The target is a bacterial metallophosphoesterase.

Target sequence: MPKTWFVADTHFNHSNIILYESRPFKDKDEMNKELIKRWNETVAPEDIVYHLGDVSFGGRATRDSILPHLNGYKILRLGNHDYRISKPQWLKYFEEVYEDDILLDDLCLSHYPLDEEVHAKLSFTGLIKGNVHGHVHSQIDGLDQTKYKCVSVELTDYRPIDFEIIKAHFGVI

Starting minibinder sequence: MAGLSPDDRALNELLARLFERARRSGSGASPEAVDEAEARFSGRPLTIRDLLAILVSGVLSEEDQAEFVAQARARPR

Structure prediction before any mutation:
Amino acid sequence: MPKTWFVADTHFNHSNIILYESRPFKDKDEMNKELIKRWNETVAPEDIVYHLGDVSFGGRATRDSILPHLNGYKILRLGNHDYRISKPQWLKYFEEVYEDDILLDDLCLSHYPLDEEVHAKLSFTGLIKGNVHGHVHSQIDGLDQTKYKCVSVELTDYRPIDFEIIKAHFGVI
Amino acid sequence: MAGLSPDDRALNELLARLFERARRSGSGASPEAVDEAEARFSGRPLTIRDLLAILVSGVLSEEDQAEFVAQARARPR
């Protein structure tokens, strides 16, 4: 059975993110290599990966040198930095690309954490029990961990995280 | 329903049945409210915000809302 994985905020080729988030890499080339390595050690070719946005920086040559090497059936939920290129351009590298939040089982998949009011409405209707997101990197102190799970790479050892861990986080799903 | 994925088609087909049930019941929203909801949401992929809008519109009974939620959550990945 194919496994399902989650990741966000890879920021491939983004030198400044190393400083901003204190990533343990000496430069962007080392970071890119290590992110690819850990992704492919984690994700089998037949597996499914949800990338919740903020994929990469740089131009087409940079994307072509990195993204085709990533294992899996890859599904992108666009982050705020990903709108620099069009959805058809992202579809060169991802099997599916979404501009809207995704419902997977009883989880909302988004780039930003859901606003508390929107989250409460979705929960009241029974559509969701929790929100899987990125964007905030390691800054999760202000989020109710019973309702939110951040999958930014800073929190997941710079590799995609198993859906089974996500399910366990939200309790007996 | 041409151009919809199998999952989107299944959800739309359920929604059509639930709207028809709502019209026949006469115990909830007006027929005009049901017609307006049908015009707004039928025949297209539904985002999570569309799902929320349908559920809070008041046109479906609680029982029908539960059935709709179950179908929406059953979608394969």

All structures and binding outcomes here are computed predictions, not measurements.

## Variant 1

With Arg49Tyr, predicted binding improves on the starting design. The binder's Arg49, in helix 3, has no stable partner, whereas tyrosine lies against target Asp101 and hydrogen-bonds to it. The rigid ring probably positions a polar group better than the flexible arginine does. This variant becomes the working design.

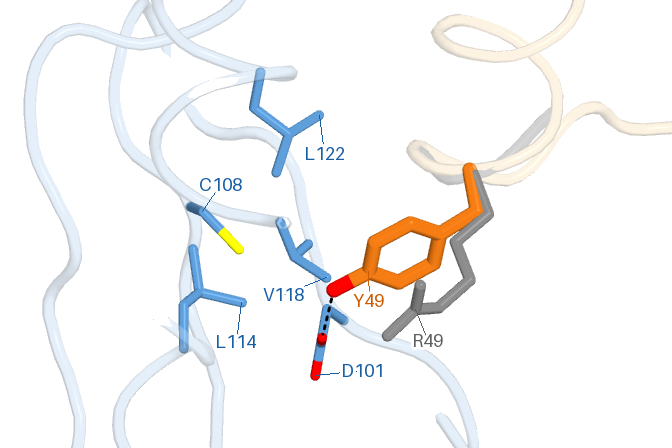
Arg49Tyr, with the old side chain gray, the new one orange, and target residues including Asp101, Val118 and Leu122 blue. These views use one predicted model apiece and draw its polar contacts as dashes; some don't hold up in repeat predictions, and the text doesn't count them.

## Variant 2

Modelled binding by Val56Glu + Gln71Phe + Pro76Arg surpasses that of the working design. Binder position 56 still only grazes the target, and 71 stays free. In the terminal loop, however, Arg76 reaches target residues that proline did not: it forms a salt bridge with Glu96, hydrogen-bonds to Tyr98 and rests against Ile102 and Leu104. It is the likeliest contributor, though not isolated. All three replacements are kept.

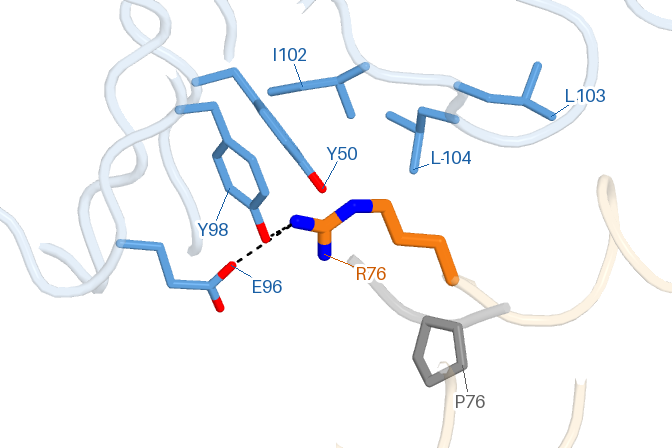
Pro76Arg, with target Glu96, Tyr98, Ile102 and Leu104.

## Variant 3

If Leu52Val is introduced, the predicted verdict is severe impairment. Both side chains touch target Lys121 and Leu122 from helix 3, but valine is shorter and less suited to a helix, which may disturb the fit. Nearby contacts also shift, with binder Arg73 trading a hydrogen bond to target Gly126 for one to Asp105. Leucine stays.

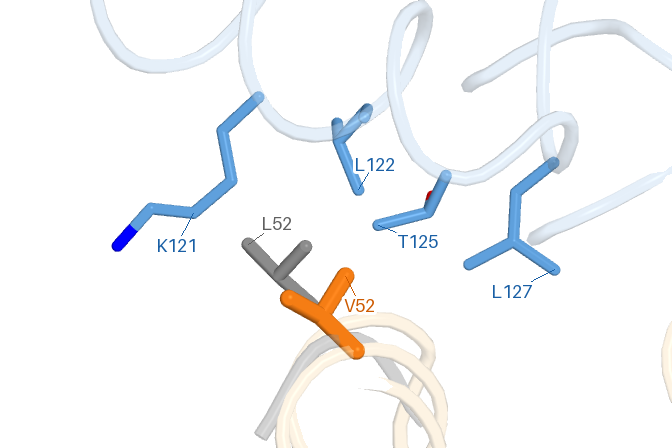
Leu52Val, with target Lys121, Leu122, Thr125 and Leu127.

## Variant 4

Next comes Thr47Arg + Leu51Trp + Arg73Lys, computed to bind more loosely than the working design. Arg47 still meets target Asp100, and Trp51 adds target Leu103. In helix 4, Lys73 loses the salt bridge to target Asp106 and contact with Asp105 and Leu127. Those losses or tryptophan's bulk could be responsible, and nothing is kept.

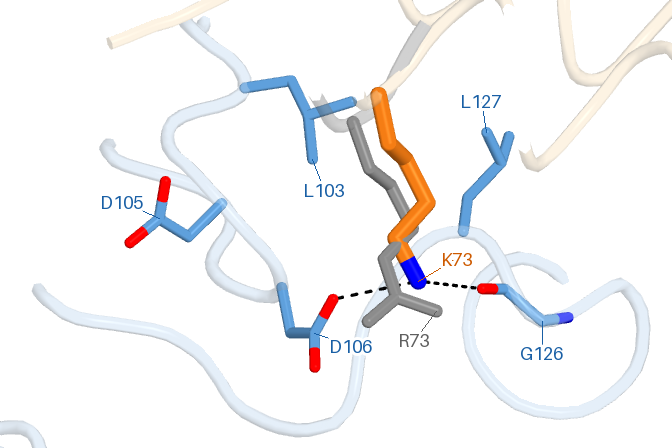
Arg73Lys, with target Asp105, Asp106, Gly126 and Leu127.

## Variant 5

If Ile48Asn is made, binding is expected to be far poorer. The binder's Ile48, in helix 3, nestles among target Asp101, Leu103, Cys108 and Leu122. With asparagine, the binder cannot be placed reliably, plausibly because this largely nonpolar patch cannot satisfy a buried amide's hydrogen bonds. Isoleucine stays.

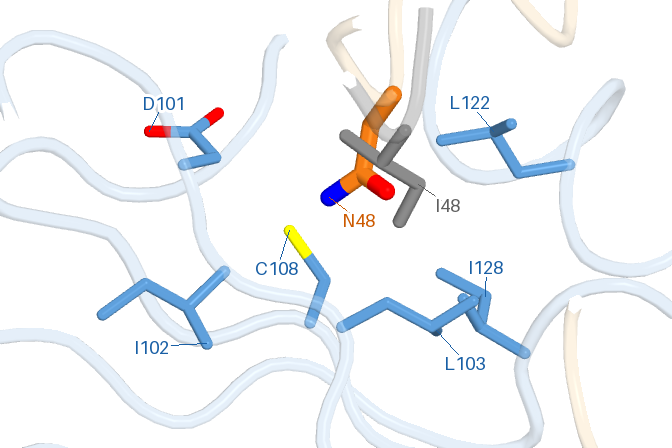
Ile48Asn, with target Asp101, Leu103, Cys108 and Leu122.

## Variant 6

For Leu52Phe + Glu56Ser + Val69Ile, the predicted consequence is a loss of binding strength. Phe52 touches target Lys121, Leu122 and Thr125, Ser56 remains marginal, and Ile69 in helix 4 only skims target Gly126 and Leu127, where valine sat closely. Binder Leu55 and Arg73 also lose contacts, suggesting that added bulk displaces neighbors. The set is discarded.

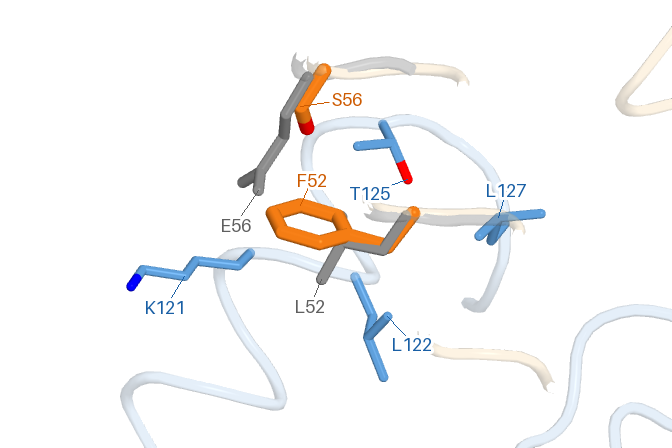
Leu52Phe and Glu56Ser, with target Lys121, Leu122 and Thr125.

## Variant 7

With Glu56Val + Phe71Gln + Arg73His, predicted binding remains about the same. His73 gives up the salt bridge to target Asp106 but hydrogen-bonds to the backbone of Leu127 as well as Gly126, perhaps an even exchange. The other replacements restore starting residues with little or no contact, which supports Arg76 as the source of the earlier gain. The working design stands.

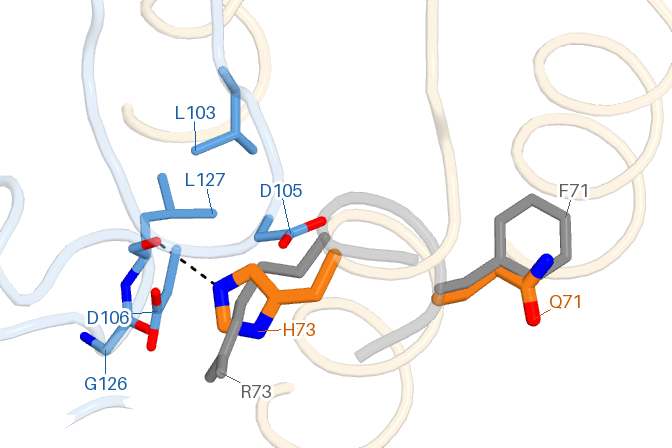
Arg73His and Phe71Gln, with target Asp106, Gly126 and Leu127.

## Variant 8

Computed binding by Thr47His + Arg76Tyr + Arg77Lys trails that of the working design. Among these binder loop positions, 47 still touches target Asp100 and 77 remains unengaged. Tyr76 loses all of arginine's contacts, possibly because a neutral ring cannot form the salt bridge with target Glu96. None is adopted.

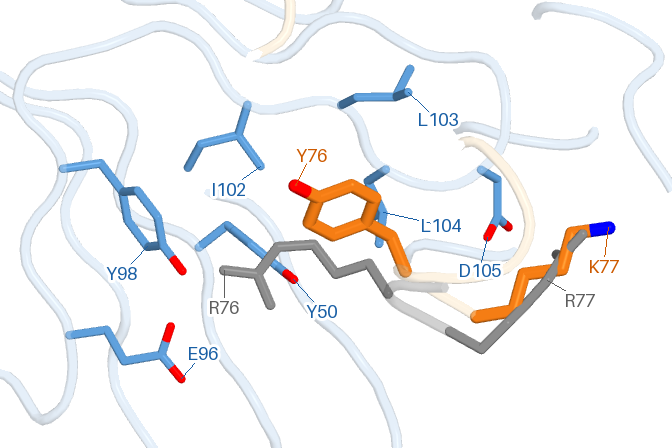
Arg76Tyr and Arg77Lys, with target Glu96, Tyr98 and Leu104.

## Variant 9

If Arg77Tyr is introduced, the predicted verdict is essentially no change. The binder's last residue, previously free, gains a hydrogen bond to target Leu103, but this joins the two backbones and does not use the ring. Binder Arg76 also meets target Tyr50, without evident benefit. Arg77 stays.

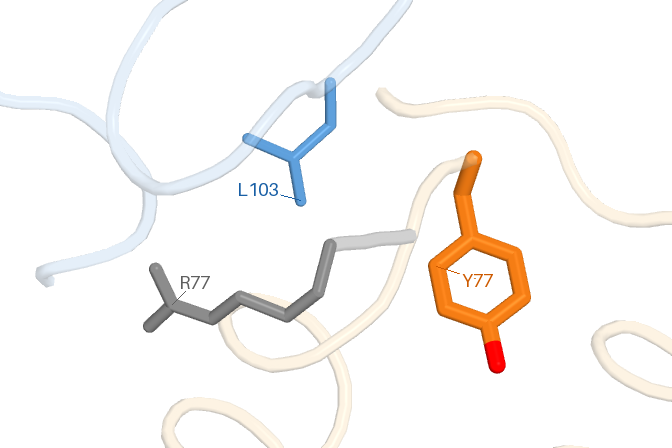
Arg77Tyr beside target Leu103, with the old binder superimposed on the new pose.

## Variant 10

Leu55Val + Arg73Lys + Arg76Glu gives a looser predicted binder than the working design. The shorter Val55 in helix 3 keeps target Thr125 but loses Leu127, and Lys73 again lacks the salt bridge. Glu76 disengages, perhaps repelled by target Glu96. Any of these could contribute, and all are dropped.

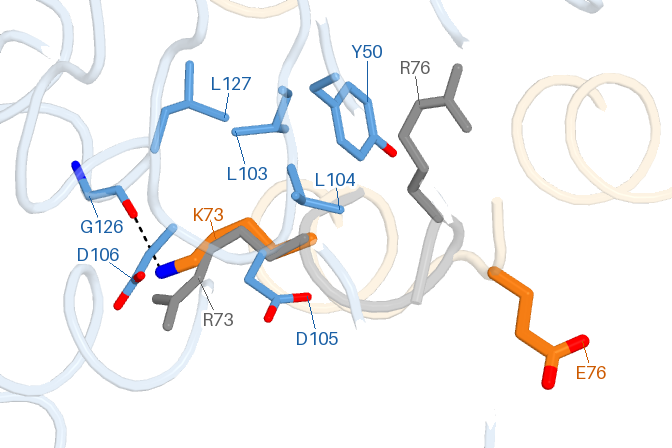
Arg73Lys and Arg76Glu, with target Tyr50, Leu104, Asp106 and Leu127.

## Variant 11

If Asn12Gln + Ser30Thr + Arg73His is made, binding is expected to be better. Binder positions 12, in helix 1, and 30, in a loop, have no lasting target contact before or after. His73 again exchanges the salt bridge for a hydrogen bond to the backbone of target Leu127, this time also staying nestled against that residue. Since variant 7 included histidine without a gain, the contacts do not fully explain the result. All three join the working design.

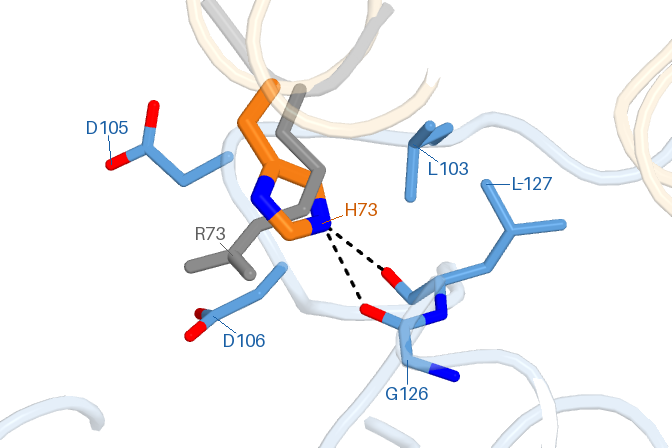
Arg73His, with target Asp105, Asp106, Gly126 and Leu127.

## Variant 12

For Leu52Val in this new working design, the computed consequence is a large loss of binding. Valine keeps target Lys121 and Leu122 but swaps Thr125 for Leu127, which binder Val69 no longer touches. A new salt bridge from binder Glu56 to target Lys121 does not compensate, suggesting that leucine's shape matters more. Leucine stays.

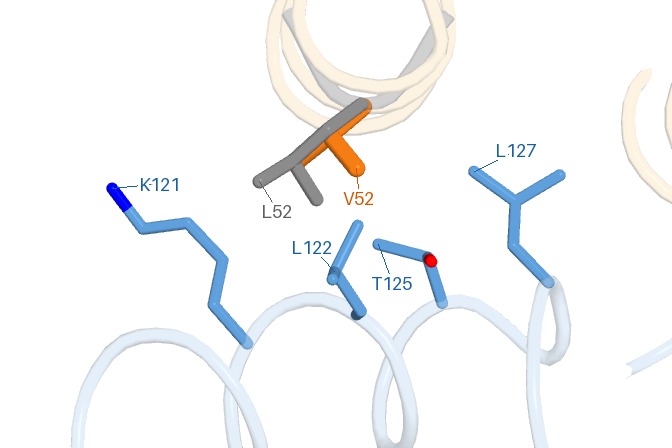
Leu52Val, with target Lys121, Leu122, Thr125 and Leu127.

## Variant 13

With Val69Ala + His73Asn + Arg76Ala, predicted binding deteriorates sharply. Ala69 and Asn73 merely brush the target around Leu127, and histidine's hydrogen bonds disappear. Ala76 loses target Tyr50, Glu96, Tyr98 and Leu104. The smaller side chains probably cannot span the interface, though their effects cannot be separated. None is kept.

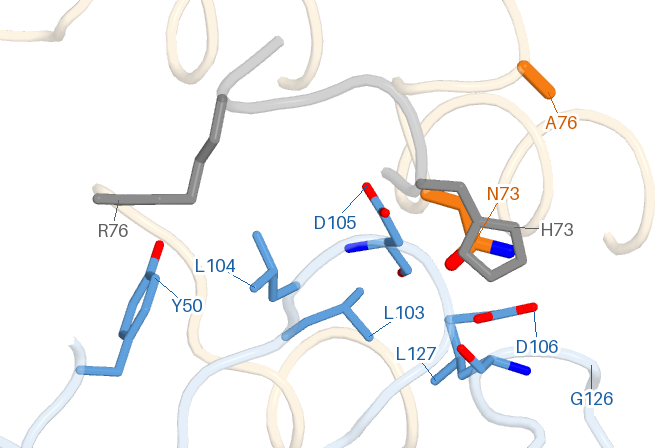
His73Asn and Arg76Ala, with target Tyr50, Leu104, Gly126 and Leu127.

## Variant 14

Modelled binding by Ile48Asn + Ala72Val + Arg76Phe falls far behind the working design. The replacements remove the nonpolar contact at binder position 48, enlarge a residue that grazed target Leu103, and delete the charge paired with target Glu96. No dependable complex emerges. Ile48Asn alone did this earlier, so little can be inferred about the others. All are discarded.

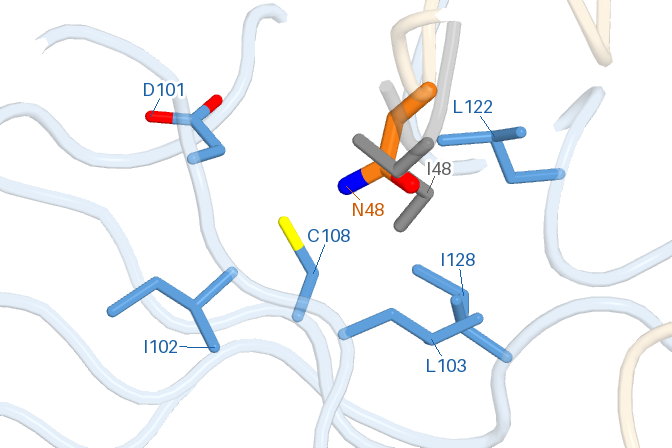
Ile48Asn, with target Asp101, Leu103, Cys108 and Leu122.

## Variant 15

If Leu51Met is introduced, the predicted verdict is little change. In helix 3, the flexible methionine keeps target Leu127 and adds Leu103, while binder Arg76 loses its polar links to target Tyr50, Glu96 and Tyr98. These effects may cancel, or those links may matter less than they appear to. Leu51 stays.

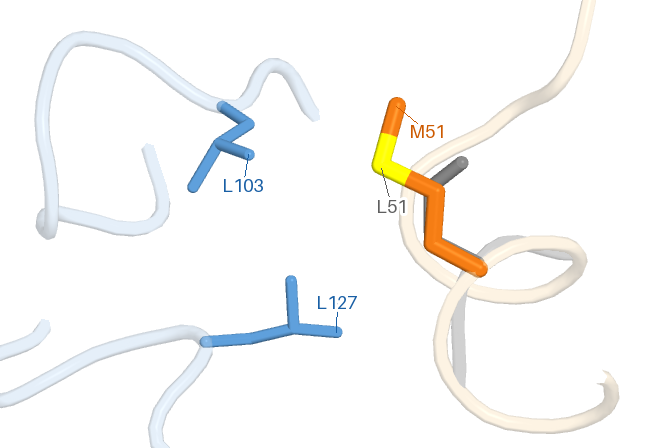
Leu51Met, with target Leu103 and Leu127.

## What the target favors

The best design is variant 11, predicted to bind far better than the start. It carries Asn12Gln + Ser30Thr + Arg49Tyr + Val56Glu + Gln71Phe + Arg73His + Pro76Arg.

Final sequence: MAGLSPDDRALQELLARLFERARRSGSGATPEAVDEAEARFSGRPLTIYDLLAILESGVLSEEDQAEFVAFAHARRR

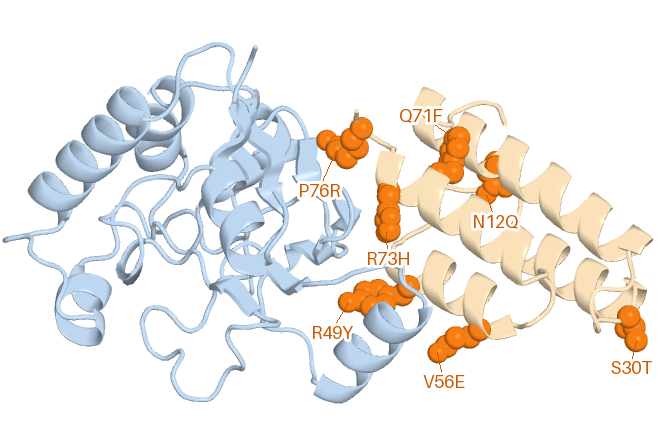
The final complex, with the target pale blue, the binder pale orange, and side chains that differ from the start as orange spheres.

The predictions favor a closely fitted nonpolar core: binder Ile48 against target Leu103, Cys108 and Leu122; binder Leu52 against target Lys121, Leu122 and Thr125; and binder Leu51, Leu55 and Val69 around target Leu127. Methionine is tolerated at 51.

Around that core, they favor polar partners: tyrosine at 49 for target Asp101, histidine or arginine at 73 for the target backbone near Gly126, and arginine at 76 for target Glu96 and Tyr98.

The clearest things to avoid are asparagine at 48 and valine at 52. Combined replacements also caution, less directly, against enlarging or trimming the core side chains, placing lysine or asparagine at 73, and removing arginine from 76.